# Redesigning a nanobody against FAD synthetase

The target is FAD synthetase from the unclassified Parcubacteria group, possibly a single domain of it: MISRPPNKVTVQRQPYQTHVVAAGVFDGLHDGHRYYLRAAKRLGDVLTVIVARGQTVQVIKNKTPRYSEKQRRAAVARFPDVDYAVLGNRLSAARPEHRFALLLQLKPDVICLGYDQPVKTPALRRFLNTHGLRTTRIVRARKAPIDKKP

The starting nanobody, numbered sequentially along its chain: QVQLVESVGGLVQPGDSLRLSCAASGPNFDSYSMAWFRQVPGKEREFVSHIGNKILASYADSVEGRFTISRDSAKRTVYLQMNTLAPEDTAAYYCAALGRGLAGEPEPDEVDSWGQGTLVTVSS

Computed backbone of the complex, before any changes:
């Protein structure tokens, strides 16, 4: 596996803006994704969405996404509620903890997790607290009422 | 259709600073993300910096800490402040307009409009 450098993103925050970060795979957009991203946007003024890299999905979910990570990011960026769409950190076998490094660059006020995302809230809270993001809120979105057919 | 015009570049010495500007004309400047790319002859265009219409900016590893991107909505202009210039920064610099929402190192094929380019030469 060849690791590319992580994204270098800086926040040029305006006073009184609330920065929300949401995340997901977004492989084939549907109404559940729209519901989630709209709910995330309502939590603040600027919504940045982290779109999982293909390698990340393969490693964590043992799946190959139908669409490329660039296609998925581009599709997410077109949602009216989305202000920014970025690709997530690349995973490294030597340094798997780097999967959260992008959050430290984005410095969110609120992280909005999808209802079914496997991120353990206490572990994420500990990570944020250890890295100086003690005031970041973690919110888990509810399941969309109309689109979740298993 | 947005049109982009870069300022005149220049010839500078290593360690010098230079500021590029890019004036945008046409509708919807505030809706675009803006970027700078650069190209050395014989190589592909490479990402330099991006600034969204709200809070995010991003930088290539090679320029982070030395270059600063900014924008001025009233003047419909994007700027690239280039500090601590080195010979490897010699290139044609291109202003680029991107669709809203693209961030975190856009690819050249995601660019909606390009400027004509301006040459920056850092003597060796």
């Amino acid at each position: 596996m060849i690791s590319r450098p992580p994204n270098k993103v800086t926040v040029q925050r305006q006073p009184y803006q609330t920065h929300v970060v949401a995340a997901g795979v977004f492989d084939g957009l549907h109404d559940g994704h729209r519901y989630y991203l709209r709910a995330a946007k309502r939590l603040g003024d600027v919504l940045t969405v982290i779109v999982a890299r293909g390698q990340t999905v393969q490693v964590i979910k043992n799946k190959t996404p139908r669409y490329s990570e660039k296609q998925r990011r581009a599709a997410v960026a077109r949602f009216p509620d989305v202000d920014y769409a970025v690709l997530g950190n690349r995973l490294s076998a030597a340094r798997p903890e780097h999967r959260f490094a992008l959050l430290l660059q984005l410095k969110p006020d609120v992280i909005c997790l999808g209802y079914d995302q496997p991120v353990k809230t206490p572990a994420l809270r500990r990570f944020l607290n250890t890295h100086g993001l003690r005031t970041t809120r973690i919110v888990r979105a509810r399941k969309a009422p109309i689109d979740k057919k298993p | 259709q947005v049109q982009l015009v870069e300022s005149v570049g220049g010839l500078v010495q290593p360690g010098d600073s230079l500021r590029l500007s890019c004036a945008a004309s046409g509708p919807n400047f505030d809706s675009y993300s803006m970027a700078w790319f650069r190209q050395v002859p014989g190589k592909e265009r490479e990402f330099v910096s991006h600034i969204g219409n709200k809070i995010l900016a991003s930088y290539a590893d090679s320029v982070e800490g030395r270059f600063t991107i900014s924008r001025d909505s009233a003047k419909r202009t994007v700027y690239l402040q280039m500090n601590t210039l080195a010979p490897e920064d010699t290139a044609a610099y291109y202003c680029a307009a991107l669709g809203r929402g693209l961030a975190g190192e856009p690819e050249p094929d995601e660019v909606d409009s390009w400027g004509q380019g301006t040459l920056v030469t850092v003597s060796s």

Nothing here was measured at the bench; every structure and outcome is a computed prediction.

Step 1. In the nanobody's CDR2, L56 rests against target V11, Y84 and L106, and its backbone hydrogen-bonds to Y84. Would L56V make the binder better? Prediction: probably not; it looks far worse than the starting design, which remains the parent for the next replacement. The model can no longer place the nanobody reliably. Valine is shorter and branches next to the backbone, so it may fall short of the hydrophobic patch that leucine reaches.

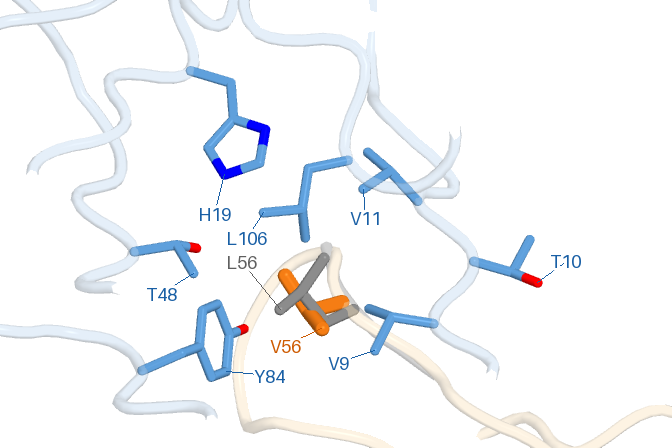
L56V near target V11, Y84 and L106, with the old side chain in gray, the new one in orange and target residues in blue. The close-ups each come from a single predicted structure, whose polar contacts are dashed; only those that persist from model to model count as bonds in the text.

Step 2. L56Y puts a ring at the same site, while Y59F removes a hydroxyl from a CDR2 residue whose backbone pairs with target K8. Is this variant likely to gain or lose affinity? Prediction: likely to lose a great deal. No dependable binding arrangement emerges. Tyrosine may be too bulky for leucine's place, though the two replacements cannot be separated.

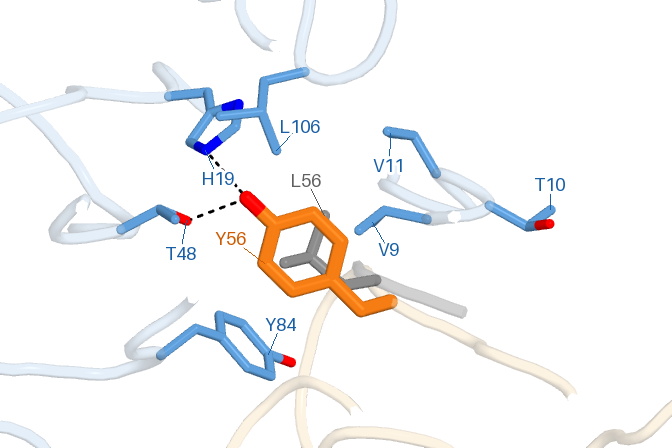
L56Y beside target V11, H19, Y84 and L106.

Step 3. G52D adds an acid at a CDR2 glycine that only grazes target Y84, and L56F offers phenylalanine to the V11, Y84 and L106 patch. Is this an improvement on the parent? Prediction: no, a long step backward. The docking becomes uncertain. Both replacements add bulk near Y84, and either could crowd it.

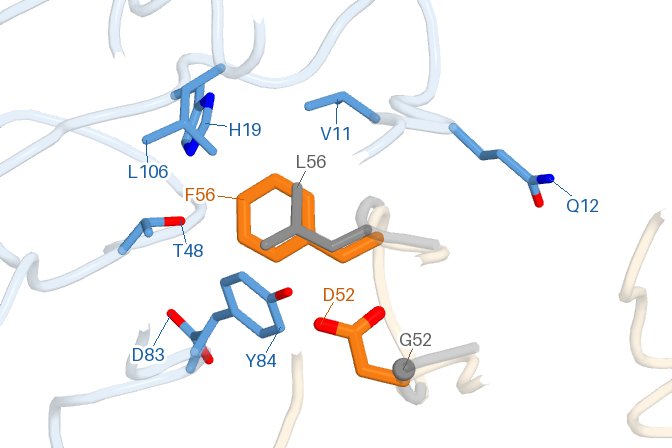
L56F and G52D with target V11, D83, Y84 and L106.

Step 4. G52L enlarges that same glycine, and E110Y replaces a CDR3 glutamate that forms a salt bridge with target R73. Would the pair make the binder better? Prediction: probably not; it looks much worse. The model settles on no clear complex. Tyrosine cannot supply the charge that suits R73, and leucine may not fit at position 52.

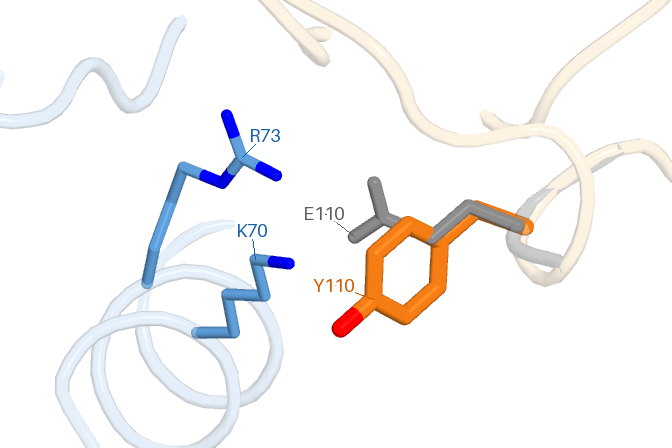
E110Y near target K70 and R73, with the variant laid onto the parent's pose.

Step 5. L56F again changes the leucine lying against target V11, Y84 and L106, now with Y59S, which shrinks the residue paired with target K8. Should affinity rise or fall? Prediction: it is likely to fall sharply. The nanobody's position is again unresolved. Serine could in principle keep a backbone bond, which casts suspicion on the phenylalanine without isolating it.

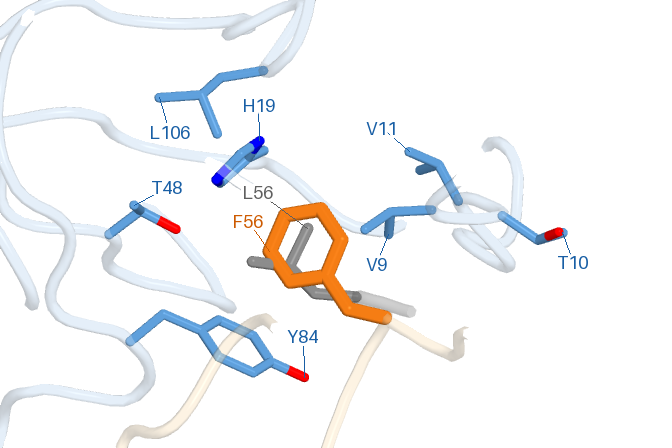
L56F among target V9, V11, Y84 and L106.

Step 6. N53L, K54S and L56R change CDR2, and G101F changes CDR3. In the parent, N53 skims target Y84, K54 touches V46 and Y84 and forms a salt bridge with D83, L56 fills its hydrophobic patch, and G101 pairs its backbone with A85. Does this set improve on the parent? Prediction: no, it is a major setback. No trustworthy complex appears. Losing the D83 bridge and putting a charge in a greasy site are both plausible costs, but no single replacement can be blamed.

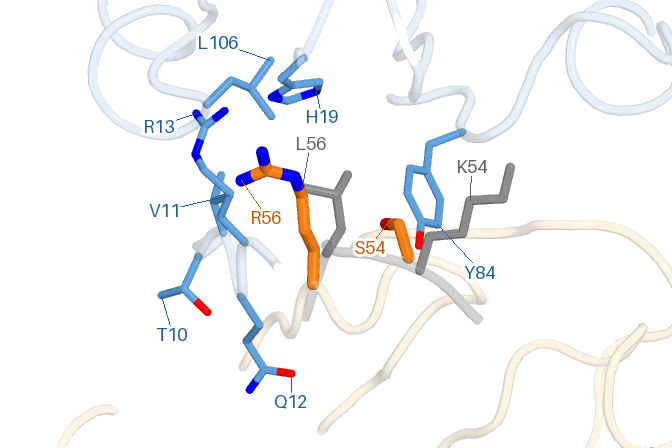
L56R and K54S near target V11, Y84 and L106, with the variant laid onto the parent's pose.

Step 7. Now L56F comes alone, replacing the leucine that meets target V11, Y84 and L106. Would it make the binder better? Prediction: probably not; it looks far worse. Phenylalanine by itself leaves the docking in doubt, so it could account for steps 3 and 5. With valine also faring badly alone, the site seems to need leucine's shape as well as its hydrophobicity.

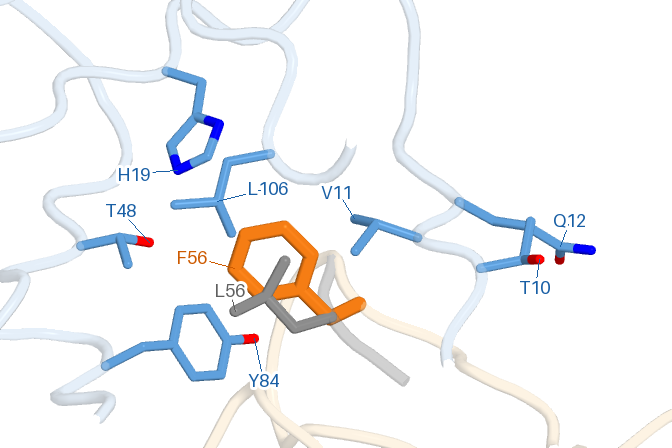
L56F next to target V11, H19, Y84 and L106.

Step 8. G101A adds a methyl group to the CDR3 glycine whose backbone pairs with target A85. L102V shortens its neighbor, which brushes target R73, A74, A77 and A85. Is the variant likely to gain or lose affinity? Prediction: likely to gain, and it becomes the parent. A101 keeps the backbone bond and now nestles against target A77, V82 and Y84, while V102 stays in light contact. The methyl probably fills a small gap and may stiffen the loop, though valine could also contribute.

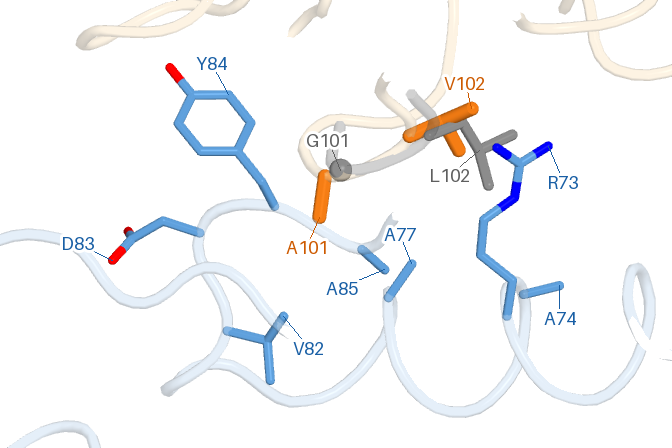
G101A and L102V with target A77, V82, Y84 and A85.

Step 9. G52K and I55V change CDR2, where G52 grazes target Y84 and I55 lies against R13, Q14, H19 and V46. A103V and E110R change CDR3, where A103 touches target Y84 and makes backbone bonds to R73 and A85, and E110 meets K70 and bridges to R73. Is this an improvement on the parent? Prediction: no, a large step backward. The model finds no convincing placement. Arginine facing K70 and R73 should be repelled, but that is only one possible cause.

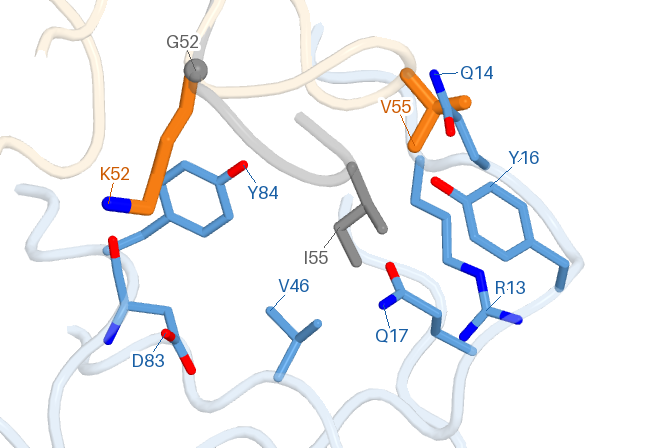
I55V and G52K near target R13, V46 and Y84, with the variant laid onto the parent's pose.

Step 10. G52Y, N53P and Y59T replace CDR2 residues in slight contact, the first two with target Y84 and the last with K8, T10 and Q12. R100K replaces a CDR3 arginine that hydrogen-bonds to the backbone of target A77, F79 and V82. Would these make the binder better? Prediction: probably not; it looks much worse. The binding mode becomes unclear. Lysine lacks arginine's broad fan of hydrogen-bond donors, and tyrosine or proline could distort CDR2.

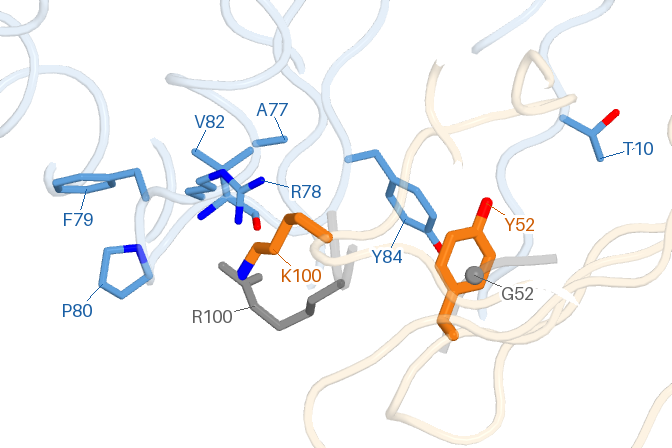
R100K and G52Y with target A77, F79, V82 and Y84.

Step 11. In CDR2, A57M enlarges a residue that skims target T10, V11 and Q12, and S58R enlarges one resting on V9. In CDR3, D109P and E110K remove the salt-bridge partners of target K70 and R73. Should affinity rise or fall? Prediction: it is likely to fall steeply. No reliable complex forms in the model. Trading acids for proline and lysine beside a positively charged helix is a likely cost, though the CDR2 changes may matter too.

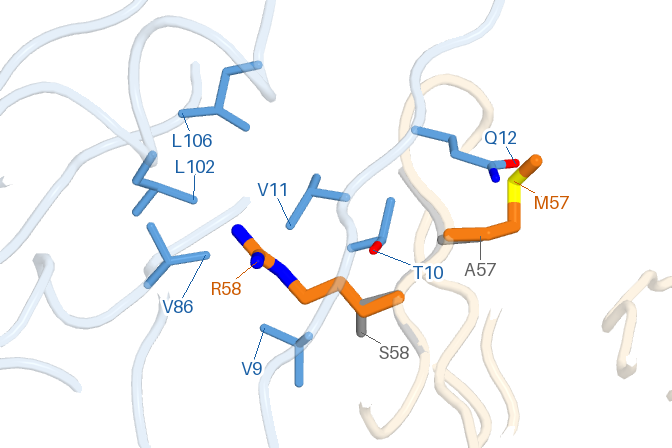
S58R and A57M near target V9, T10, V11 and Q12, with the variant laid onto the parent's pose.

Step 12. I55T and A101S each introduce a hydroxyl. I55 lies against target R13, Q14, H19 and V46, and A101 against A77, V82 and Y84. Does the pair improve on the parent? Prediction: no, it falls far behind. The model is unsure where the nanobody sits. Both sites are at least partly nonpolar, and burying a hydroxyl without a partner may be costly at either.

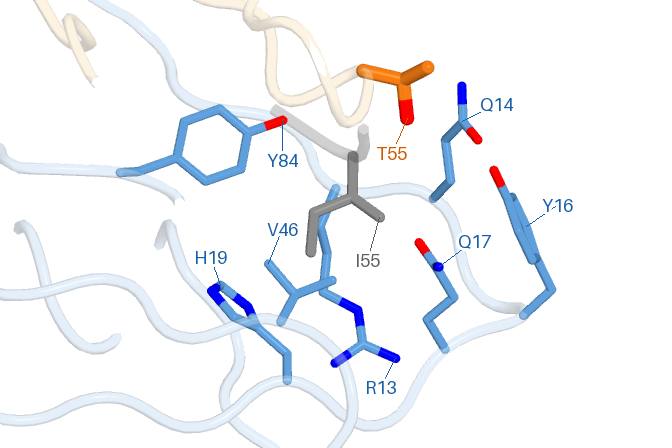
I55T near target R13, H19 and V46, with the variant laid onto the parent's pose.

Step 13. A57S adds a hydroxyl to the CDR2 alanine that sits lightly against target T10, V11 and Q12. Would it make the binder better? Prediction: probably, yes, and it becomes the parent. S57 pairs its backbone with target T10, restoring a bond present in the starting design, while the nanobody's K54 loses its contact with target V46. Serine may help CDR2 line up along the target strand, but a backbone bond does not explain what the hydroxyl itself adds.

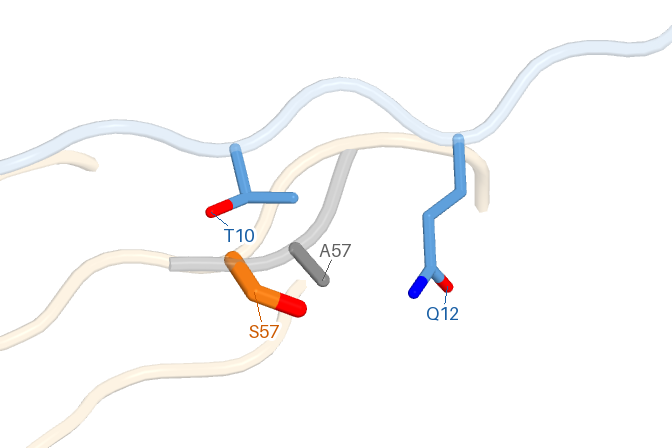
A57S beside target T10 and Q12.

Step 14. A103V enlarges the alanine that touches target Y84 and makes backbone bonds to R73 and A85. E110F replaces the glutamate that meets target K70 and R73. Is the variant likely to gain or lose affinity? Prediction: likely to lose heavily. V103 keeps Y84 and A85 and reaches V9, but its R73 bond is gone, and F110 touches A74 instead of bridging to R73. The nanobody's D109 also loses its bridge to target K70. New contacts elsewhere, including a bridge from its E64 to target K8, apparently cannot offset this weakened grip on the helix.

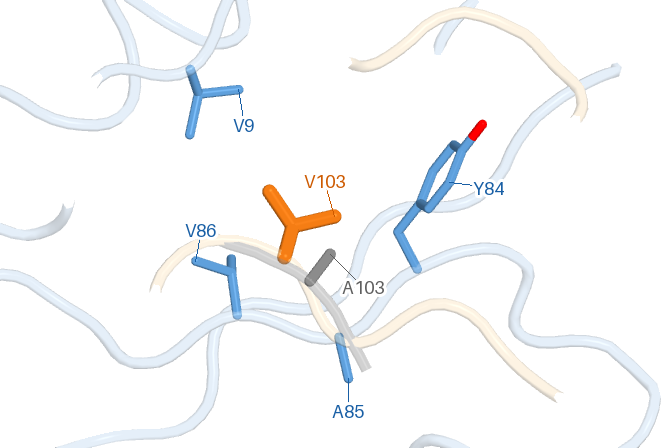
A103V with target V9, Y84, A85 and V86.

Step 15. I55T changes the isoleucine now lying against target V11, Q12, R13, H19 and V46. E105Y replaces a CDR3 glutamate that hydrogen-bonds to target N7 and forms salt bridges with R53 and R90. Is this an improvement on the parent? Prediction: no, a big step backward. T55 keeps its backbone bonds and adds a hydrogen bond to Q12, but leaves V11, H19 and V46, while the nanobody's L56 slips from target L106 toward V9. Y105 merely rests against N7. Lost hydrophobic contact and lost charge pairing probably both count.

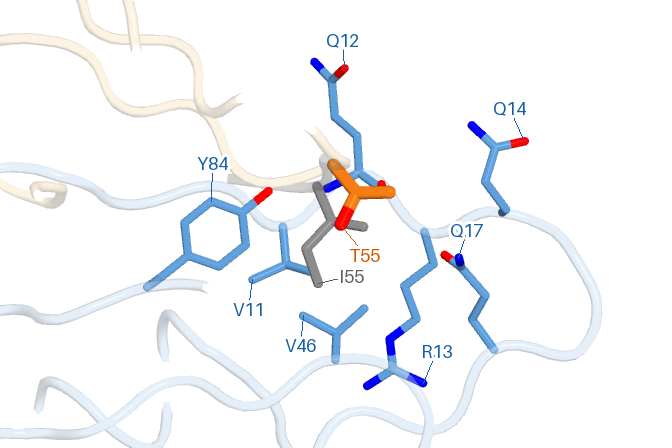
I55T among target V11, Q12, R13 and V46.

Step 16. L98A, V102I, P106I and D112L all lie in CDR3. L98 and D112 make no lasting contact with the target, V102 brushes its R73, A77 and A85, and P106 grazes R73. Would these make the binder better? Prediction: probably, yes, and all are kept. I102 now sits firmly against target R73 and A77, and the nanobody's E105 gains a backbone hydrogen bond to R73. I106 still only grazes R73, and A98 and L112 stay clear of the target. Isoleucine may fit the helix surface better at position 102, but the other replacements could help by reshaping the loop.

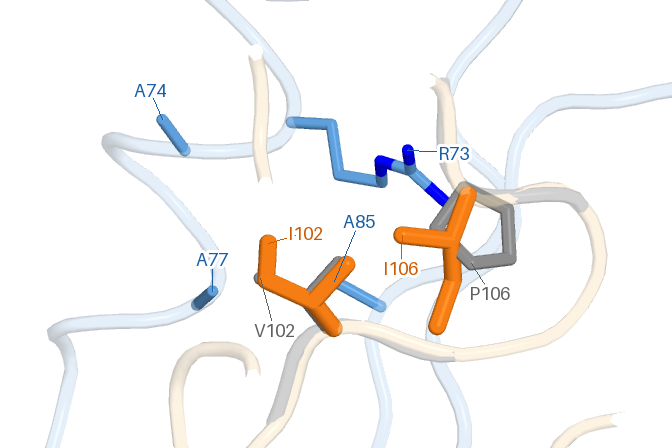
V102I and P106I near target R73, A74, A77 and A85.

The best design overall comes from step 16. It carries A57S, L98A, G101A, L102I, P106I and D112L, has a confidently modelled interface, and is predicted to be far better than the start.

Its sequence: QVQLVESVGGLVQPGDSLRLSCAASGPNFDSYSMAWFRQVPGKEREFVSHIGNKILSSYADSVEGRFTISRDSAKRTVYLQMNTLAPEDTAAYYCAAAGRAIAGEIEPDEVLSWGQGTLVTVSS

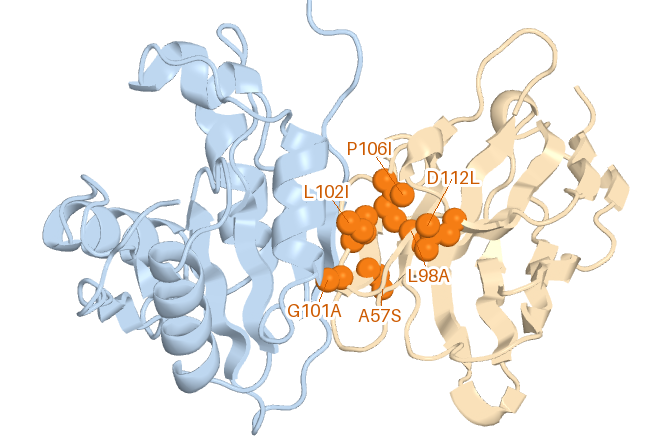
The final complex, with the target in pale blue, the nanobody in pale orange and side chains that differ from the start as orange spheres.

So what does this target want? The predictions favor a CDR2 that runs along the target's K8 to Q12 stretch, held by backbone bonds from positions 55, 57 and 59, with serine preferred to alanine at 57. They favor isoleucine at 55 and, most clearly, leucine at 56 to cover the hydrophobic surface around target V11, V46, Y84 and L106. The nanobody's K54 supplies a positive partner for target D83.

In CDR3, the favored design has arginine at 100 to bond with the target backbone, small alanines at 101 and 103 beside target Y84 and A85, and isoleucine at 102 against the helix. Acids face the target's basic residues: E105 meets R4, R53 and R90, D109 meets K70, and E110 meets R73.

The predictions argue most directly against valine or phenylalanine at 56. They also disfavor replacing G52, putting threonine at 55, enlarging A103 or removing the CDR3 acids at 105, 109 and 110, although those changes were only ever tried alongside others.